The target is a bacterial type II toxin-antitoxin system PemK/MazF family toxin.

Target sequence: MRRGKVWWVDFPEPARRRPAVVLTRDSACDVRSSLAVGPVTGTIRSIPVEVPLGPEQGLSVECVANLDDILTVPKKYFDERITVLSAVVMEQVEKVIALAVDIRID

Starting minibinder sequence: SREFRRAYIALARHLLGYFPDDPELRAALERLRREQTLEALEAVVAVMRRRRVNLSHPTIKGNYERLRRAIEEAERAQ

This is the structural model for those sequences.
Amino acid sequence: MRRGKVWWVDFPEPARRRPAVVLTRDSACDVRSSLAVGPVTGTIRSIPVEVPLGPEQGLSVECVANLDDILTVPKKYFDERITVLSAVVMEQVEKVIALAVDIRID
Amino acid sequence: SREFRRAYIALARHLLGYFPDDPELRAALERLRREQTLEALEAVVAVMRRRRVNLSHPTIKGNYERLRRAIEEAERAQ
Repeated sequence: MRRGKVWWVDFPEPARRRPAVVLTRDSACDVRSSLAVGPVTGTIRSIPVEVPLGPEQGLSVECVANLDDILTVPKKYFDERITVLSAVVMEQVEKVIALAVDIRID
Repeated sequence: SREFRRAYIALARHLLGYFPDDPELRAALERLRREQTLEALEAVVAVMRRRRVNLSHPTIKGNYERLRRAIEEAERAQ
């Protein structure tokens, strides 16, 4: 389980199987029982807290990571690995997270 | 058939994962589950096109081909 991987996750409430991007730093992924994720959806709102993803990342749908809806999910709900996001895409994710929580990174 | 059911579940779970609150997609998938016809399958394909699903993606293409084959086999047995 590593930061930047996209997984199928069985979210418990409401019960839904959805794609999600692991955000937890690598050093914590092995020791924590729950990980922070950014949910992925094909419902694109085109707002600043969304990061575009799609076939270029190996996904079957043009979609977004919604970084305004970061969730903590137990590792037991991670079902199947989908893809790994590049360092360039993860840099964009990091900037958008900072925006979503109103943190300045100069 | 078992092949239809397996491919249907795989495709439906995949699509509803990306589009969990999509009534048009749900209706097309339910029609396919109920009717198990090529027409109902192509209705799901039409929704996938409107949602810009990559129809060449191995999971999408593979389950489409399994569904089509299972429907055609069932029609020949009738």

All structures and outcomes here come from computation rather than experiment.

Q: Could the binder mutations G17→Y and H57→M give it a tighter hold on the target?

A: No, the predicted hold is far looser, so the starting design remains the current lead. Binder G17, in helix 1, only grazes the target. Y17 presses against target W8, R18, P19 and T41 and hydrogen-bonds to the V40 backbone, but neighbouring binder Y18 loses contact with target P19 and C63 and its backbone hydrogen bond to G42. M57 trades a hydrogen bond to target G58 for contact with I82. Crowding at position 17 is plausible, though either mutation could contribute.

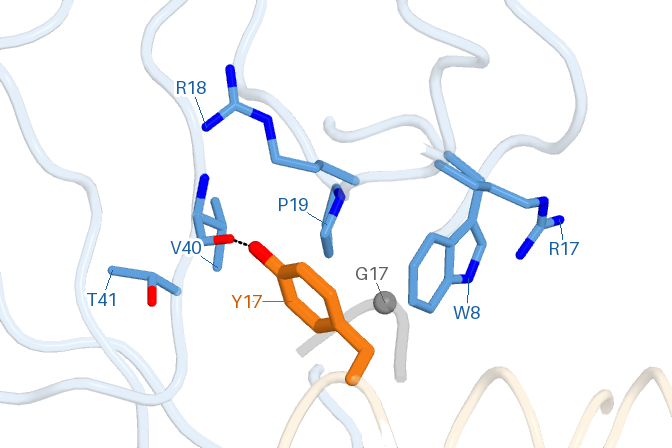
G17→Y, with the old side chain gray, the new one orange, and target W8, R17, R18, P19, V40 and T41 blue. Only one of the repeated predictions is pictured each time, with dashes for its possible hydrogen bonds; the description keeps to bonds found in a majority of the models.

Q: How would you characterise the binding outcome of F19→R with V53→E?

A: Predicted binding is severely impaired. Binder loop residues F19 and V53 both rest against target V61, and F19 also meets target G42. The mutant cannot be placed reliably, perhaps because charges suit this nonpolar patch poorly.

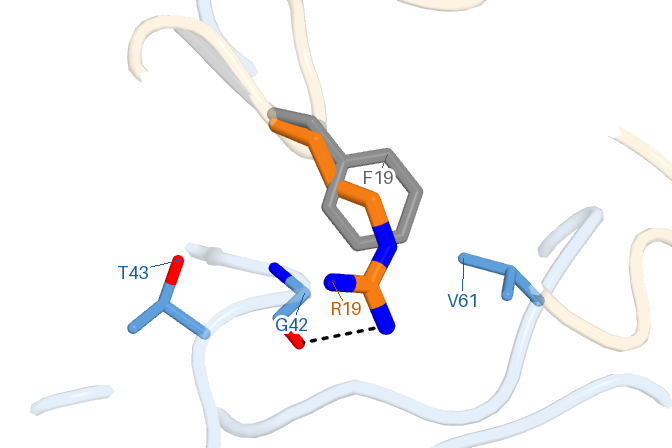
F19→R beside target G42, T43 and V61.

Q: Is the mutant with R13→W and D21→S predicted to strengthen or weaken binding?

A: It is predicted to weaken it. Binder W13 still lies against target R17 and removes a close pairing of positive charges, but S21 gives up the salt bridge from D21 to target R16. That loss may outweigh any relief from repulsion.

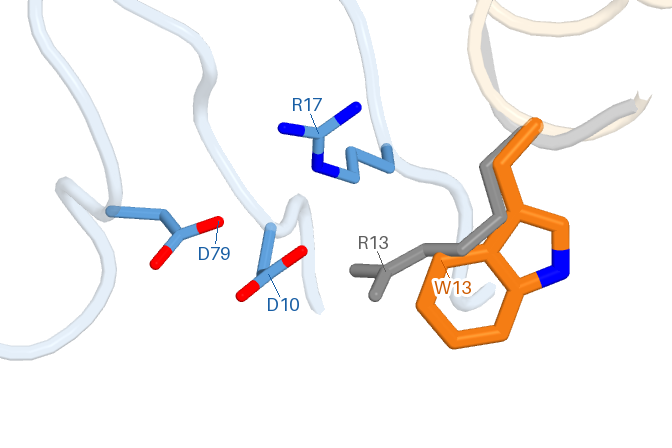
R13→W near target D10, R17 and D79.

Q: Does H14→Y with R52→K do anything to binding at all?

A: Yes, it greatly weakens predicted binding. Binder H14, in helix 1, sits against target W8 and hydrogen-bonds to S60, while binder loop residue R52 touches target E62. No dependable arrangement emerges for the mutant. Lysine keeps the charge, so the bulkier tyrosine seems the likelier cause.

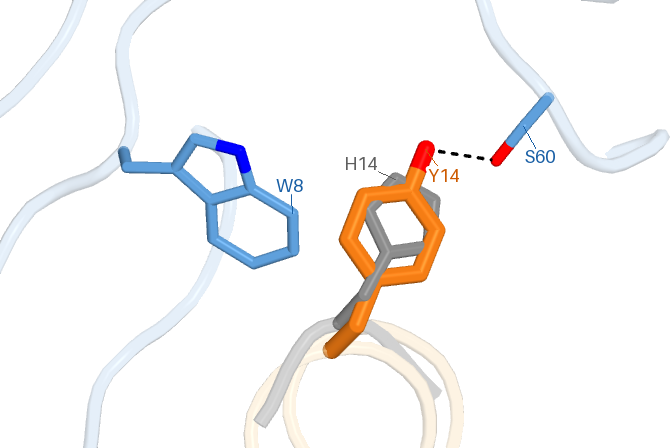
H14→Y with target W8 and S60.

Q: How does the G17→A mutant stack up against the current lead?

A: It falls behind on predicted binding. The added methyl group meets target W8, and binder N54 gains contact with target P55. Extra contact does not help here, suggesting that the helix approaches too closely to accommodate a side chain comfortably.

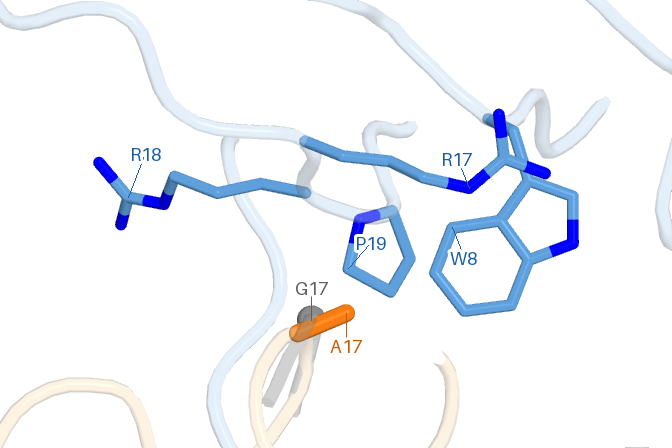
G17→A among target W8, R17, R18 and P19.

Q: Could V53→L give the binder a tighter hold?

A: No, a looser hold is predicted. Leucine keeps the contact with target V61, but adjacent binder R52 loses its contact with target E62. The longer side chain may shift the loop.

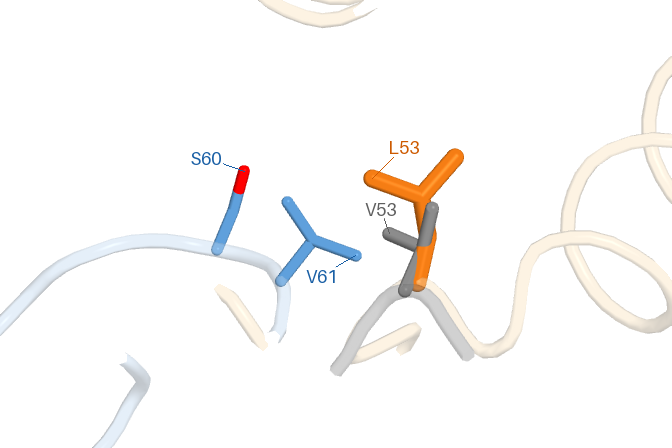
V53→L beside target S60 and V61.

Q: What is the binding outcome of G17→V?

A: Modelled binding is severely impaired, with no trustworthy placement of the binder. Glycine skims target W8, R17, R18, P19 and V40, and branched valine probably cannot fit a gap where even alanine is unfavorable.

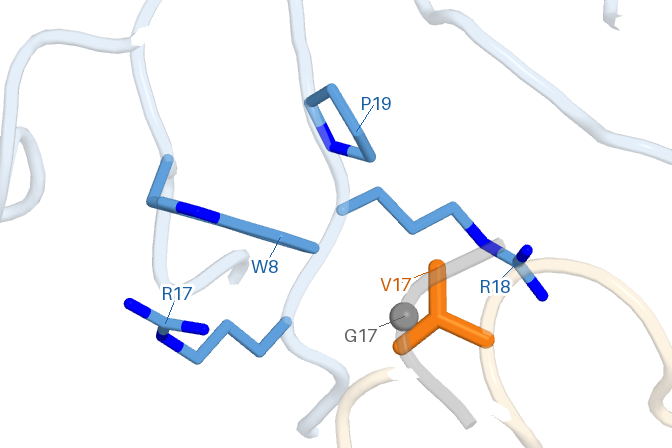
G17→V with target W8, R17, R18 and P19.

Q: Is R52→H predicted to strengthen or weaken binding?

A: Neither; predicted binding stays about the same, and the mutation is not kept. Histidine lies against target E62 as arginine does, suggesting that arginine's length and charge add little in this design.

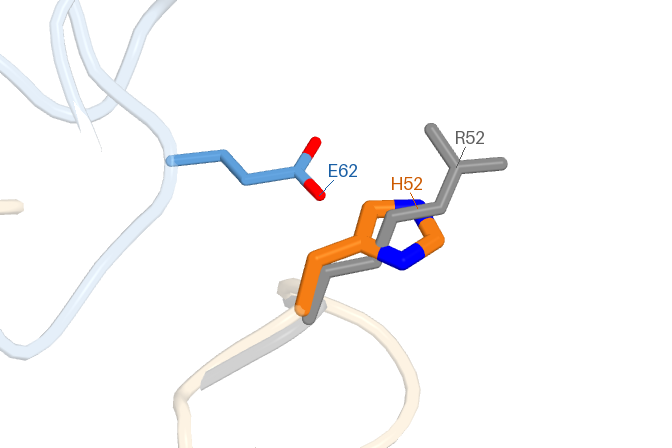
R52→H next to target E62.

Q: Does G17→S have any effect on binding?

A: Yes, it is predicted to weaken it sharply. Serine touches target W8 and hydrogen-bonds to the backbone of target R17, but binder D21 loses its salt bridge to target R16. As with the other replacements for this glycine, the space taken seems to cost more than new contacts repay.

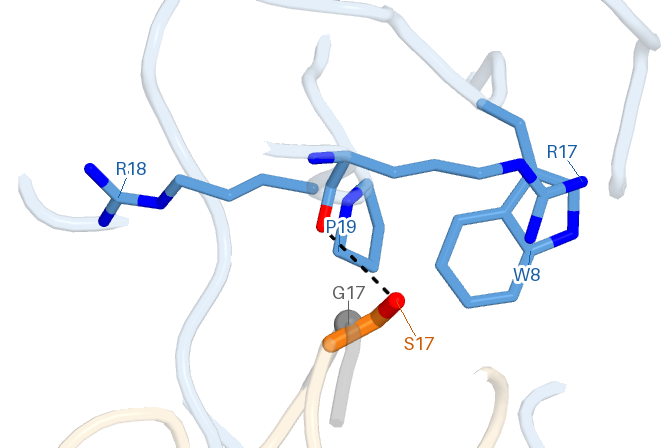
G17→S near target W8, R17, R18 and P19.

Q: How does Y18→H compare with the current lead?

A: It is far behind on computed binding. Binder Y18, at the end of helix 1, nestles among target W8, P19, V40, V61 and C63. Histidine keeps the backbone hydrogen bond to target G42 and adds a hydrogen bond to S60, but no longer reaches P19, V40 or C63. Elsewhere, binder R13 gains a salt bridge to target D79, and binder R52 leaves target E62. The smaller, more polar ring probably underfills a largely hydrophobic pocket.

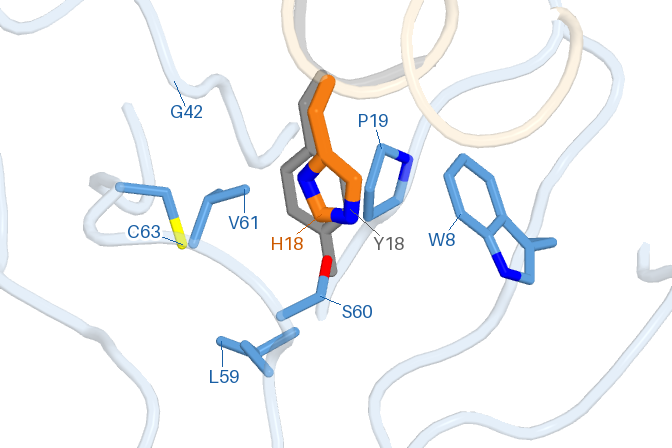
Y18→H among target W8, P19, G42, S60, V61 and C63.

Q: Could R51→Q with V53→E tighten the binder's hold?

A: No, the modelled hold is looser. Binder position 51, in helix 3, only brushes target V61 either way. E53 stays against V61 and hydrogen-bonds to target S60. Binder R13 gains a salt bridge to target D79, while binder R52 loses target E62. A carboxylate may be unwelcome beside nonpolar V61 and acidic E62, though its effect is not isolated.

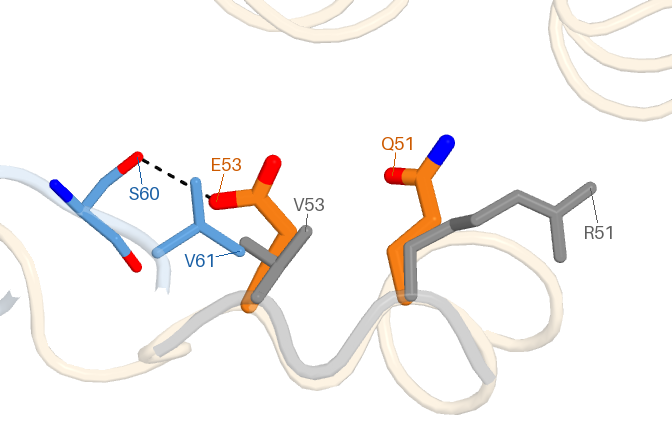
V53→E and R51→Q with target S60 and V61.

Q: How would you characterise binding after H14→S and D21→S?

A: Predicted binding is impaired. S14 still touches target W8 but loses the hydrogen bond and packing with S60, and S21 gives up the salt bridge to target R16. New contacts from binder N54 to target P55 and from binder I60 to target S60 apparently do not compensate.

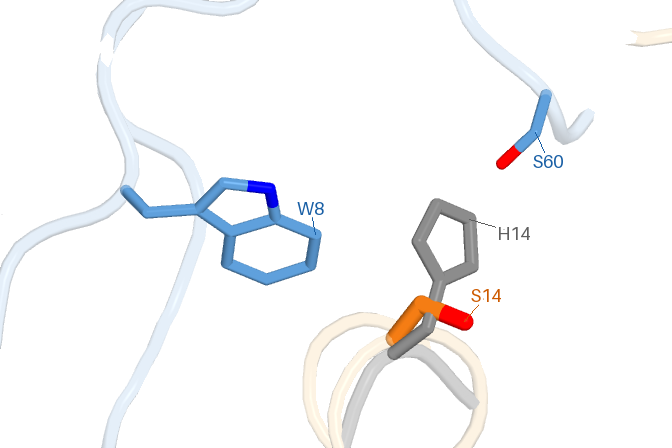
H14→S beside target W8 and S60.

Q: Is F19→Y expected to strengthen or weaken binding?

A: It is expected to weaken it. The ring stays on target G42 but loses V61, and binder R52 parts from target E62. The only addition is a hydroxyl, which may pull the ring away from its nonpolar partner.

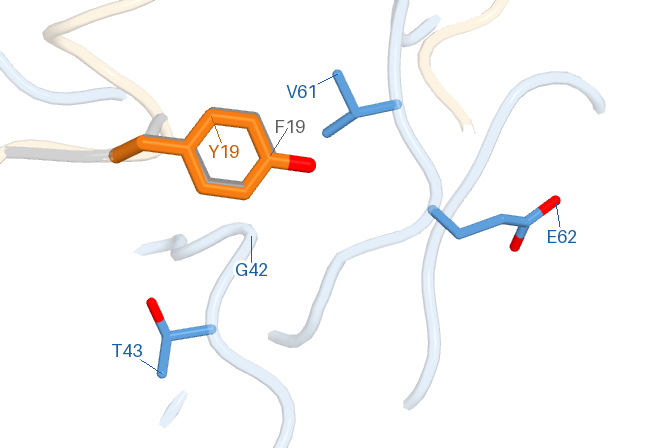
F19→Y near target G42, T43, V61 and E62.

Q: Does Y18→D with F19→K do anything to binding?

A: Yes, predicted binding is much weaker, and the binder finds no convincing position. The original rings together cover target W8, P19, V40, G42, V61 and C63. Replacing both with charged side chains probably dismantles the hydrophobic centre of the interface.

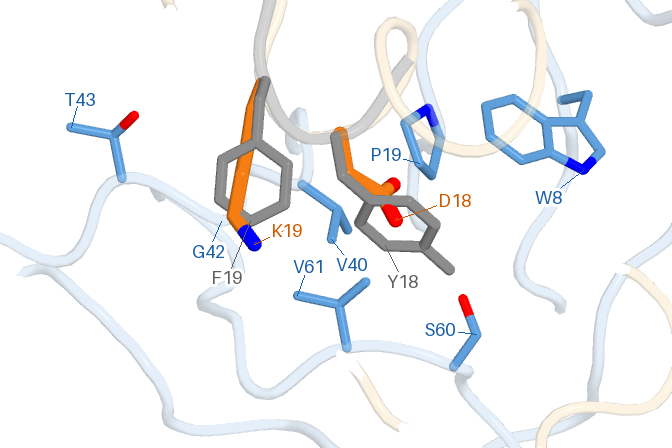
Y18→D and F19→K, laid onto the earlier design's pose, with target W8, P19, V40, G42 and V61.

Q: How does the mutant with I9→D and P20→D stack up against the current lead?

A: It is ahead on predicted binding and becomes the current lead, with both mutations kept. Binder position 9 has no lasting target contact before or after. In the loop, D20 keeps proline's contact with target R16 and takes over the salt bridge from binder D21, while binder N54 gains contact with target P55. Position 20 may present the negative charge better, but a contribution from D9 cannot be excluded.

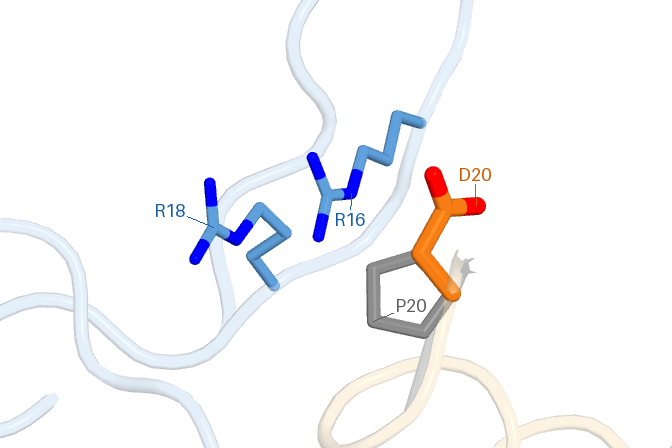
P20→D with target R16 and R18.

Q: Could N54→M give the binder a tighter hold?

A: Yes, a tighter hold is predicted, and M54 joins the current lead. Both residues at this binder loop position lie against target P55 and S60 and share a backbone hydrogen bond with S60. These unchanged contacts do not explain the gain, though a nonpolar side chain may suit the proline ring better.

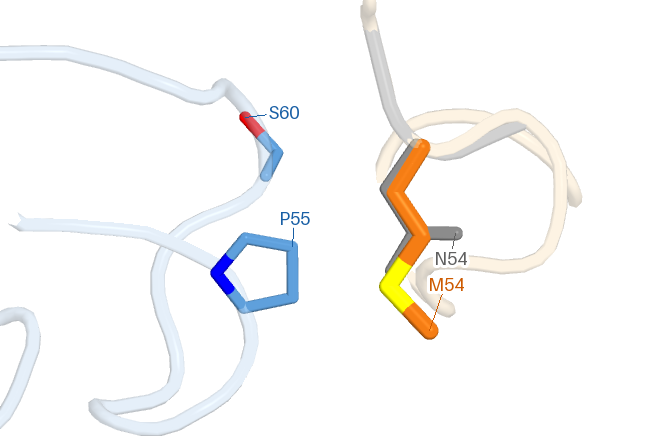
N54→M beside target P55 and S60.

Q: What is the binding outcome of R52→G with M54→V?

A: Predicted binding improves, and both mutations pass into the current lead. Binder R52, which by now forms a salt bridge with target E62, gives way to a glycine that hydrogen-bonds to E62 backbone to backbone. V54 keeps methionine's contacts, while binder V53 loses target V61. Glycine's flexibility may let the backbones pair, but neither mutation can be credited alone.

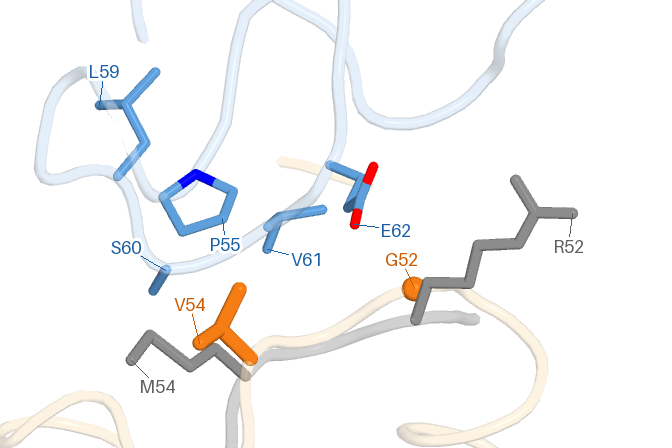
M54→V and R52→G along target P55, L59, S60, V61 and E62.

Q: Is the mutant with D20→P and V54→N predicted to strengthen or weaken binding?

A: It is predicted to weaken it greatly, so the current lead stands. P20 touches target R16, but the salt bridge passes back to binder D21. N54 keeps valine's contacts, while binder I60 loses target S60. The result fits a preference for an acid at 20, a nonpolar residue at 54, or both.

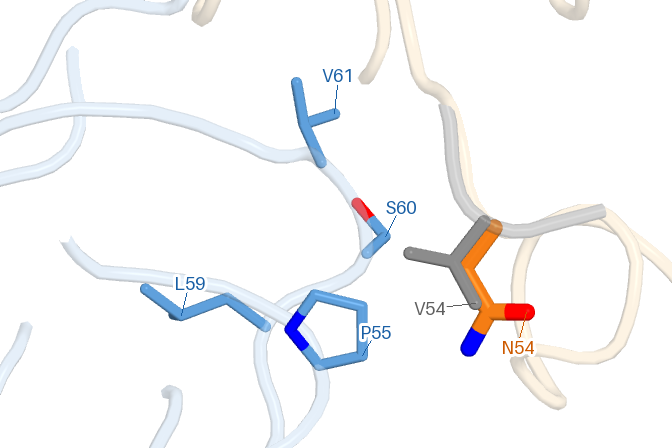
V54→N near target P55, L59, S60 and V61.

The best design overall carries I9→D, P20→D, R52→G and N54→V. It is predicted to bind far better than the starting design, and its interface is modelled with confidence.

Final sequence: SREFRRAYDALARHLLGYFDDDPELRAALERLRREQTLEALEAVVAVMRRRGVVLSHPTIKGNYERLRRAIEEAERAQ

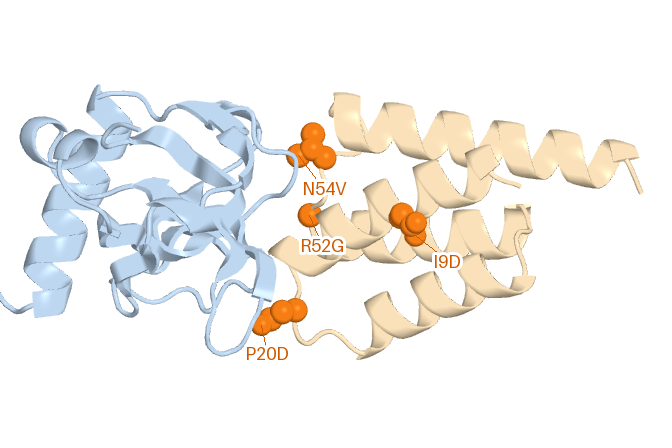
The whole final complex, with the target pale blue, the binder pale orange, and side chains that differ from the start as orange spheres.

The predictions favor a binder whose first helix lies close against the surface around target W8. That calls for glycine at binder position 17, where every replacement tried does worse, and tyrosine at 18 to fill the pocket of target W8, P19, V61 and C63. Binder position 19 prefers nonpolar phenylalanine against target G42 and V61. Binder H14 and H57 supply hydrogen bonds to target S60 and G58 and appear worth keeping, although neither is tested alone.

In the binder's loops, the favored combination is an acid at 20 facing target R16, glycine at 52 pairing with the backbone of target E62, valine at 53, and a nonpolar residue at 54 against target P55. The support for D20 and G52 comes from paired mutations. The predictions argue against any side chain at 17, a smaller polar residue at 18, added polarity at 19, and extra length or charge at 53, even when the change brings a new hydrogen bond.